# Swapping residues in an antibody Fv against Q0ATU2

The binder covers a charged helix and a neighbouring loop on the protein with UniProt accession Q0ATU2. The helix presents glutamates near one end, then lysines interspersed with nonpolar side chains, while the loop carries an arginine.

Target sequence: MLDKKARIRTSREYRNVFEKGKRLSGRFLIIYYVENALDNNRFGFITNKKIGMAVIRNRIKRQLRAIVREYQGQVKNKHDIVLVARAGIGKSSFEGMEKDYIAIMKKAGLFARNANKID

Starting antibody Fv: VH: EVQLVESGGGLVQPGGSLRLSCAASGFTVSDNYMNWVRQAPGKGLEWVSIIYRRGSTDYASWAKGRFTISRDNSKNTLYLQMNSLRAEDTAVYYCAREYGGWEYYFDYWGQGTLVTVSS VL: AYDMTQSPSTLSASVGDRVTITCQASQSIDSWLAWYQQKPGKAPKLLIHKASSLESGVPSRFKGSGSGTEFTLTISSLQPDDFATYYCQQYDSYSGEAYTFGGGTKVEIK

In silico complex, binder last:
Amino acid sequence: MLDKKARIRTSREYRNVFEKGKRLSGRFLIIYYVENALDNNRFGFITNKKIGMAVIRNRIKRQLRAIVREYQGQVKNKHDIVLVARAGIGKSSFEGMEKDYIAIMKKAGLFARNANKID
Amino acid sequence: EVQLVESGGGLVQPGGSLRLSCAASGFTVSDNYMNWVRQAPGKGLEWVSIIYRRGSTDYASWAKGRFTISRDNSKNTLYLQMNSLRAEDTAVYYCAREYGGWEYYFDYWGQGTLVTVSS
Amino acid sequence: AYDMTQSPSTLSASVGDRVTITCQASQSIDSWLAWYQQKPGKAPKLLIHKASSLESGVPSRFKGSGSGTEFTLTISSLQPDDFATYYCQQYDSYSGEAYTFGGGTKVEIK
């Protein structure tokens, strides 16, 4: 599970990322990201009601958190990153979500140079 | 040397079933994202299904529920089980290796196997 | 239906001609586009990835260009081996469509 310090918690923090950050779209995800003034990364997760019922939205959030946790050691520090689930994400397997996350993070240049695990 | 060889195509009646095989050599199937792509006679290319490195699968919406991608790692072989076949499933079926990592294009293709569904 | 439009659908040309094939996306795909060559009865062969990066072993007469919504494949001097059908494929990870191919351009002998 992500550390308490690695979570975006407040509406102000989320708004800062959306207003000041860059946006990239993937197959199942959209990310917004901006540099922060901290020594660490922070992650936020958004699933809206268009994705499905609460049990589906909660499953997707758990899956996305697990993916982020798996690769967090490879992410360049000092970024606030919000993952927004797209409406079609419920049809994706876990590995499909994972592949999409890797693809977006590479396009954004957010993985450290020595990220051999993600090819 | 990378090689992909499909087999198992043939003539089948509507509602029938068929299993395609793709024997791989020169690389390990389970280390790669493996795909099926089809081409109806005189038509373009259409993605069918993917199996991910850890065995999760995703499908085109029209294939889900009727087609099943799988593999046998001991035989280095990819499979496509096709059930409830329809005339519009008539096509040459190719297995294709996706370029690894975060990109979604196909660097190696087999020669294909023809499936004919005639009413 | 995928929103990749390929033109022309058929092109007649002679050996030595410069030919140009166009692929248009309905929305920006940056440079995430591949080109394939397919001869009758054969599998597609990857020519170009990332709009302009030539695959190893592909002749230098093939050149890909473009970004955003409009892409071209140019063959600077058509050879007998180049009579084939050419497909573009977008691979930008957006919407629910994983892989979208153009409809193809058949290059025929004049």

Binder residues are labelled heavy or light, and numbering is sequential along each chain. All structures and outcomes here are computed predictions about the interface, with nothing measured.

At the start, heavy CDR2 meets target Glu95 and Glu98, and heavy Tyr33, Tyr52, Glu98 and Tyr104 gather around target Lys99. The light chain reaches target Arg27 and Lys107. Each candidate is built on the incumbent, the best design so far, and compared with it.

## 1. Heavy Trp102 to Glu

Swapping heavy Trp102 to Glu is predicted to weaken binding. The tryptophan lies against target Ile102, Ala103 and Lys106, whereas the glutamate variant cannot be placed reliably on the target. A small charged group is probably a poor substitute for a broad ring on this partly nonpolar patch.

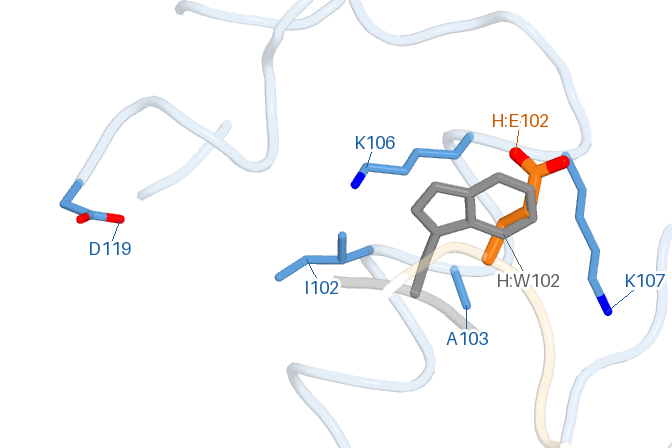
Heavy Trp102 to Glu, with the old side chain gray, the new one orange, and target residues including Ile102, Ala103 and Lys106 blue. These views use one predicted model apiece and draw its polar contacts as dashes; the discussion ignores those that don't recur across predictions.

## 2. Heavy Gly100 to Asp and Gly101 to Ser

The calculation disfavors heavy Gly100 to Asp with heavy Gly101 to Ser. The glycines only graze target Asp119 and Lys99, respectively. The candidate yields no dependable bound structure, so contacts cannot explain the result.

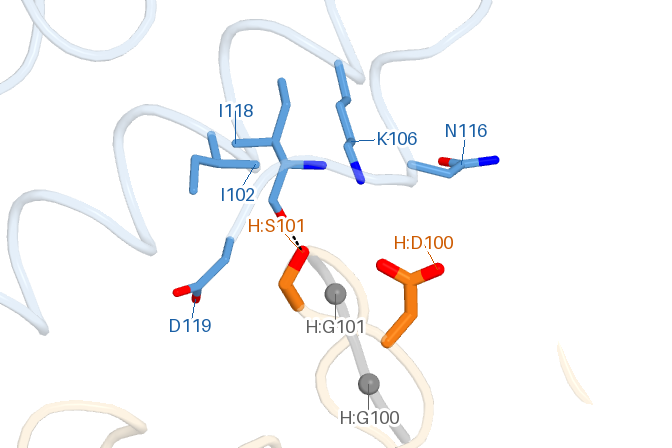
Heavy Gly100 to Asp and Gly101 to Ser, with target Lys106, Ile118 and Asp119.

## 3. Heavy Gly101 to Glu and Glu103 to Gln

With heavy Gly101 to Glu and heavy Glu103 to Gln, predicted binding is stronger. Heavy Glu101 rests against target Ile118, where glycine only skimmed target Lys99. Heavy Gln103 loses the glutamate's backbone hydrogen bond to that lysine. The added packing may outweigh this loss, though neither swap is isolated. Both carry forward.

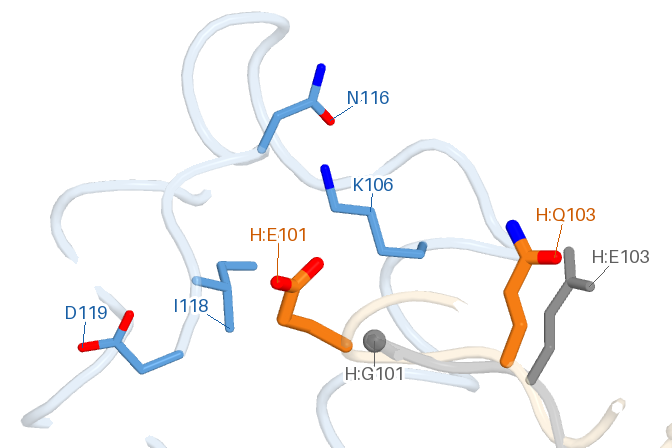
Heavy Gly101 to Glu and Glu103 to Gln, with target Lys106, Asn116 and Ile118.

## 4. Heavy Gln103 to Asn

Heavy Gln103 to Asn is predicted to be harmless, without a clear gain. The shorter amide residue turns a glancing contact with target Lys99 into a backbone hydrogen bond, and heavy Asp31 gains a salt bridge to target Lys117. Despite these additions, the incumbent stays.

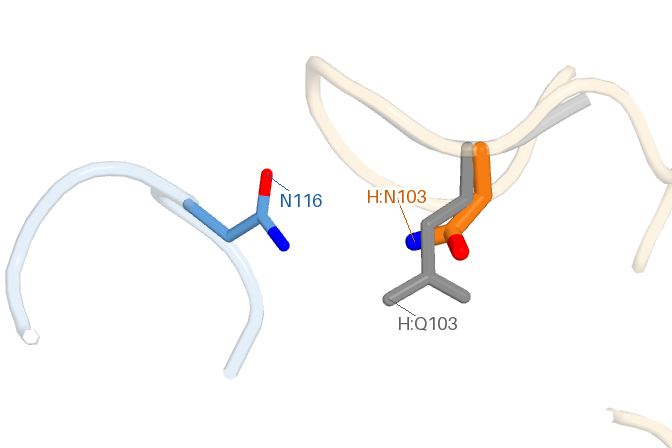
Heavy Gln103 to Asn, with target Asn116.

## 5. Heavy Asp58 to Glu and Gln103 to Glu, light Tyr91 to Trp

Together, heavy Asp58 to Glu, heavy Gln103 to Glu and light Tyr91 to Trp are predicted to strengthen binding greatly. Heavy Glu58, one carbon longer, keeps the hydrogen bond to target Ser93 and adds a salt bridge to target Arg27. The restored heavy Glu103 lies along target Lys99 and Ala103 and pairs with Lys106, where glutamine made little contact.

Light Trp91 trades the tyrosine's backbone hydrogen bond to target Lys107 for packing against target Gly26 and Arg27. The binder also shifts, bringing heavy Arg54 to target Glu70. Better charge pairing and loop coverage plausibly both contribute, and all three swaps enter the incumbent.

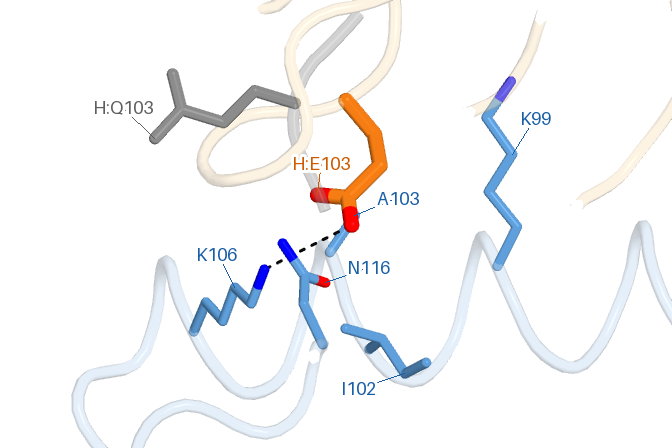
Heavy Gln103 to Glu, with target Lys99, Ala103 and Lys106.

## 6. Heavy Glu103 to Trp

Heavy Glu103 to Trp leaves predicted binding about the same. The salt bridge to target Lys106 disappears, but the tryptophan covers target Lys99 and Ile102 and hydrogen-bonds to Asp119. These contacts seem to offset the lost charge pair. The incumbent keeps glutamate.

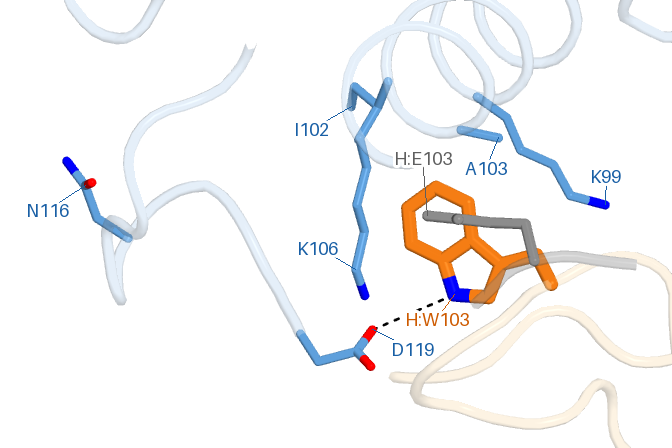
Heavy Glu103 to Trp, with target Lys99, Ile102, Lys106 and Asp119.

## 7. Heavy Ser61 to Asp, light Ser93 to Asp and Ala98 to Pro

For heavy Ser61 to Asp, light Ser93 to Asp and light Ala98 to Pro, the predicted effect is negative. Light Asp93 gives up the serine's contacts with target Arg27 and Phe28 for a salt bridge to Arg86. Heavy position 61, in the framework, makes no lasting contact, and light position 98 still only brushes target Arg27. Heavy Tyr104 loses its packing against target Lys99 and Asp100, which may cost more than the new bridge returns.

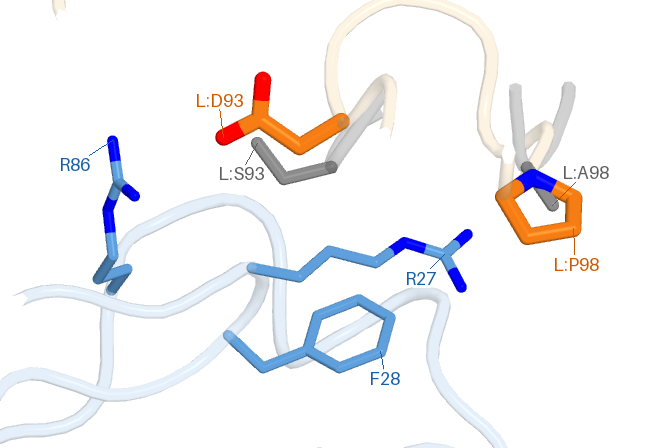
Light Ser93 to Asp and Ala98 to Pro, with target Arg27, Phe28 and Arg86.

## 8. Heavy Arg54 to Lys, light Trp91 to Lys

Pairing heavy Arg54 to Lys with light Trp91 to Lys is predicted to be harmful. Heavy Lys54 holds target Glu95 but loses the salt bridges to target Glu70 and Glu98, perhaps because a single amine cannot span them as arginine's forked head does. Light Lys91 still lies against target Gly26 and Arg27, now setting like charges together. Heavy Glu103 also loses its bridge to target Lys106. Either swap could be responsible.

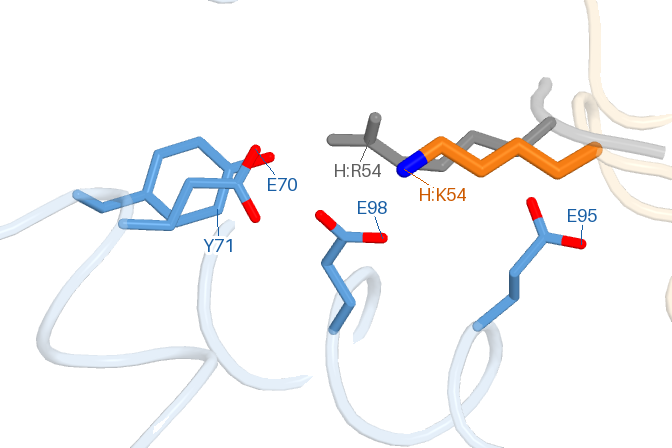
Heavy Arg54 to Lys, with target Glu70, Glu95 and Glu98.

## 9. Heavy Ser61 to Asp and Tyr99 to Gly, light Ser31 to Asp

The combination of heavy Ser61 to Asp, heavy Tyr99 to Gly and light Ser31 to Asp has a neutral predicted effect. Neither heavy position engages the target consistently, before or after. Light Asp31 converts a hydrogen bond with target Lys107 into a salt bridge, while heavy Arg54 loses its bridge to target Glu70. These changes may cancel, and none of the swaps is kept.

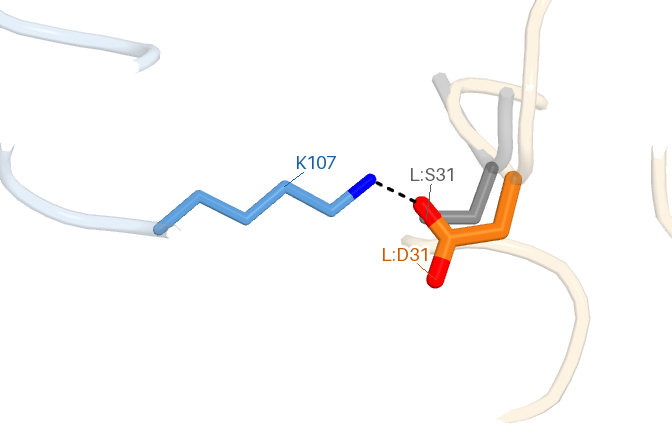
Light Ser31 to Asp, with target Lys107.

## 10. Heavy Tyr99 to Gly, light Lys50 to Asp and Ala98 to Pro

Heavy Tyr99 to Gly, light Lys50 to Asp and light Ala98 to Pro are jointly predicted to be helpful. Light Lys50 had no stable partner, whereas aspartate forms a salt bridge with target Lys107. Light Pro98 sits more fully against target Arg27 than alanine did, and heavy Gly99 just reaches target Asn116.

The charge reversal is a plausible driver, since the other swaps appear in candidates 7 and 9 without a gain, but it is not tested alone. All three carry forward.

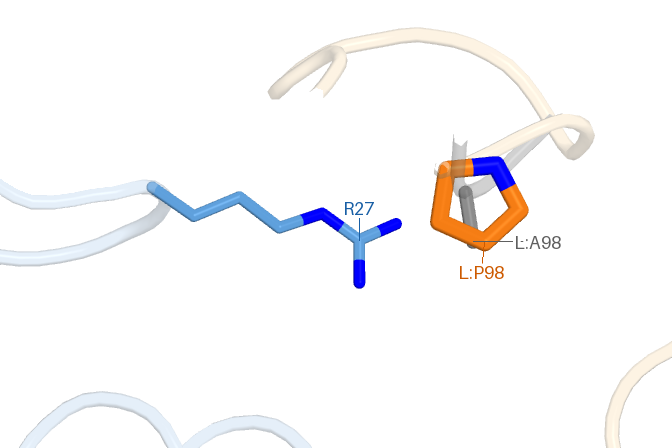
Light Ala98 to Pro, with target Arg27.

## 11. Heavy Gly100 to Lys, light Ser93 to Glu

After heavy Gly100 to Lys and light Ser93 to Glu, predicted binding is weaker. Light Glu93 leaves target Arg27 to pair with Arg86 and hydrogen-bond to the target backbone at Ala87 and Gly88. Heavy Lys100 replaces a faint contact at target Asn116 with a backbone hydrogen bond to Lys106, as heavy Glu101 loses its own. Heavy Arg53 and Tyr104 also lose helix contacts, suggesting that the additions disturb the existing fit.

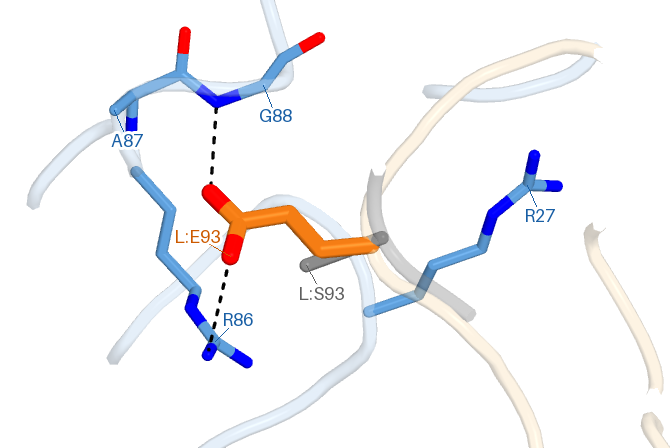
Light Ser93 to Glu, with target Arg27, Arg86, Ala87 and Gly88.

## 12. Heavy Glu101 to Ser and Glu103 to Trp

Heavy Glu101 to Ser with heavy Glu103 to Trp is disfavored by the calculation. Serine preserves the backbone hydrogen bond to target Lys106. Tryptophan again covers target Lys99 and Ile102 at the expense of the Lys106 salt bridge, and heavy Trp102 slips off that lysine too. Since the tryptophan swap alone is neutral in an earlier incumbent, removing both acids beside this basic helix may be the problem.

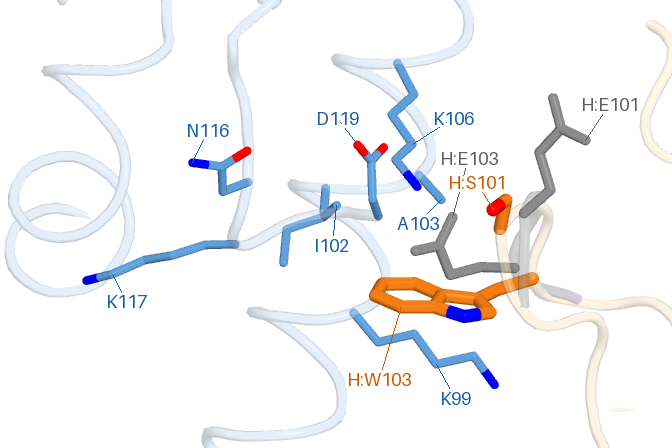
Heavy Glu101 to Ser and Glu103 to Trp, with target Lys99, Ile102 and Lys106.

## 13. Heavy Glu101 to Pro and Trp102 to Thr, light Ser93 to Glu

Combining heavy Glu101 to Pro, heavy Trp102 to Thr and light Ser93 to Glu is predicted to weaken binding sharply. Heavy Pro101 meets target Ile118 but loses the backbone hydrogen bond to Lys106. Heavy Thr102 keeps the tryptophan's contact with target Lys106, hydrogen-bonds to it, and touches target Ile102 and Ala103. Light Glu93 again moves from target Arg27 to Arg86. The contacts do not explain so large a drop, though a stiffer loop lacking its large ring might.

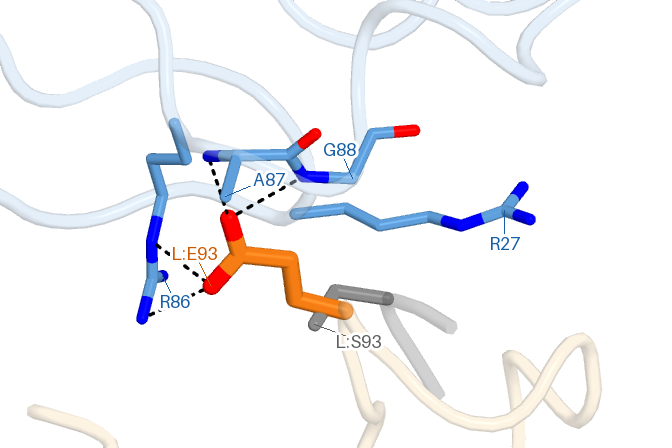
Light Ser93 to Glu, with target Arg27, Arg86, Ala87 and Gly88.

## 14. Heavy Ile50 to Val, light Ser93 to Asp and Pro98 to Ala

Heavy Ile50 to Val, light Ser93 to Asp and light Pro98 to Ala have a negative predicted effect. The smaller valine loses a marginal contact with target Lys99. Light Asp93 turns from target Arg27 to pair with Arg86, and light Ala98 retains little of the proline's packing against Arg27. Uncovering target Arg27 may contribute to the loss.

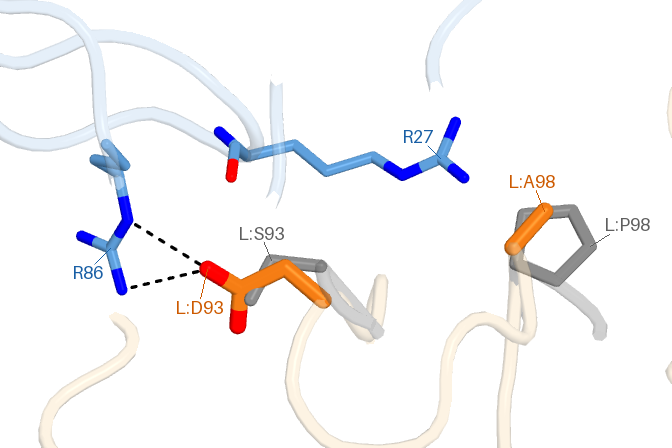
Light Ser93 to Asp and Pro98 to Ala, with target Arg27 and Arg86.

## The final design and what the predictions favor

Candidate 10 is the overall best, with much stronger predicted binding than the start. It carries heavy Asp58 to Glu, Tyr99 to Gly and Gly101 to Glu, plus light Lys50 to Asp, Tyr91 to Trp and Ala98 to Pro.

Final sequence: VH: EVQLVESGGGLVQPGGSLRLSCAASGFTVSDNYMNWVRQAPGKGLEWVSIIYRRGSTEYASWAKGRFTISRDNSKNTLYLQMNSLRAEDTAVYYCAREGGEWEYYFDYWGQGTLVTVSS VL: AYDMTQSPSTLSASVGDRVTITCQASQSIDSWLAWYQQKPGKAPKLLIHDASSLESGVPSRFKGSGSGTEFTLTISSLQPDDFATYYCQQWDSYSGEPYTFGGGTKVEIK

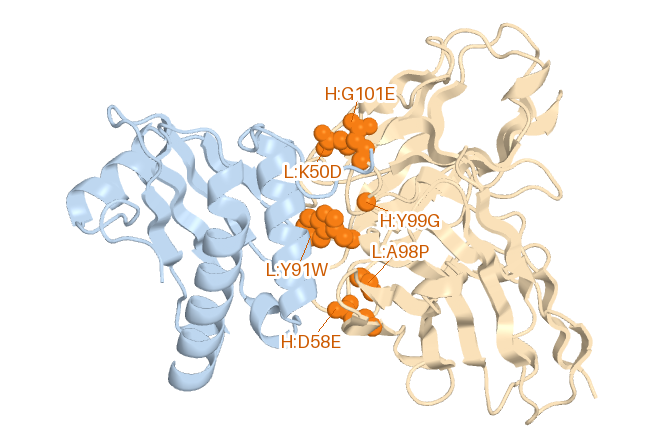
The final complex, with the target pale blue, the binder pale orange, and side chains that differ from the start as orange spheres.

The predictions favor meeting the target's lysines with acids for their charged tips and aromatic rings for their hydrocarbon stems. Heavy Glu98, Tyr33, Tyr52 and Tyr104 surround target Lys99, heavy Glu103 and Trp102 meet target Lys106, and light Asp50 and Trp32 meet target Lys107. Heavy position 103 can also tolerate tryptophan. The acidic patch of target Glu70, Glu95 and Glu98 appears to suit heavy Arg54, while target Arg27 suits close packing by light Trp91, Ser93 and Pro98.

The calculation disfavors glutamate in place of heavy Trp102, losing both acids at heavy 101 and 103, and lysines placed together at heavy 54 and light 91. It also disfavors every candidate with an acid at light 93, despite the salt bridge to target Arg86. Most of this evidence comes from combined swaps, but it suggests seeking new charge pairs only where the existing hold on the helix and loop survives.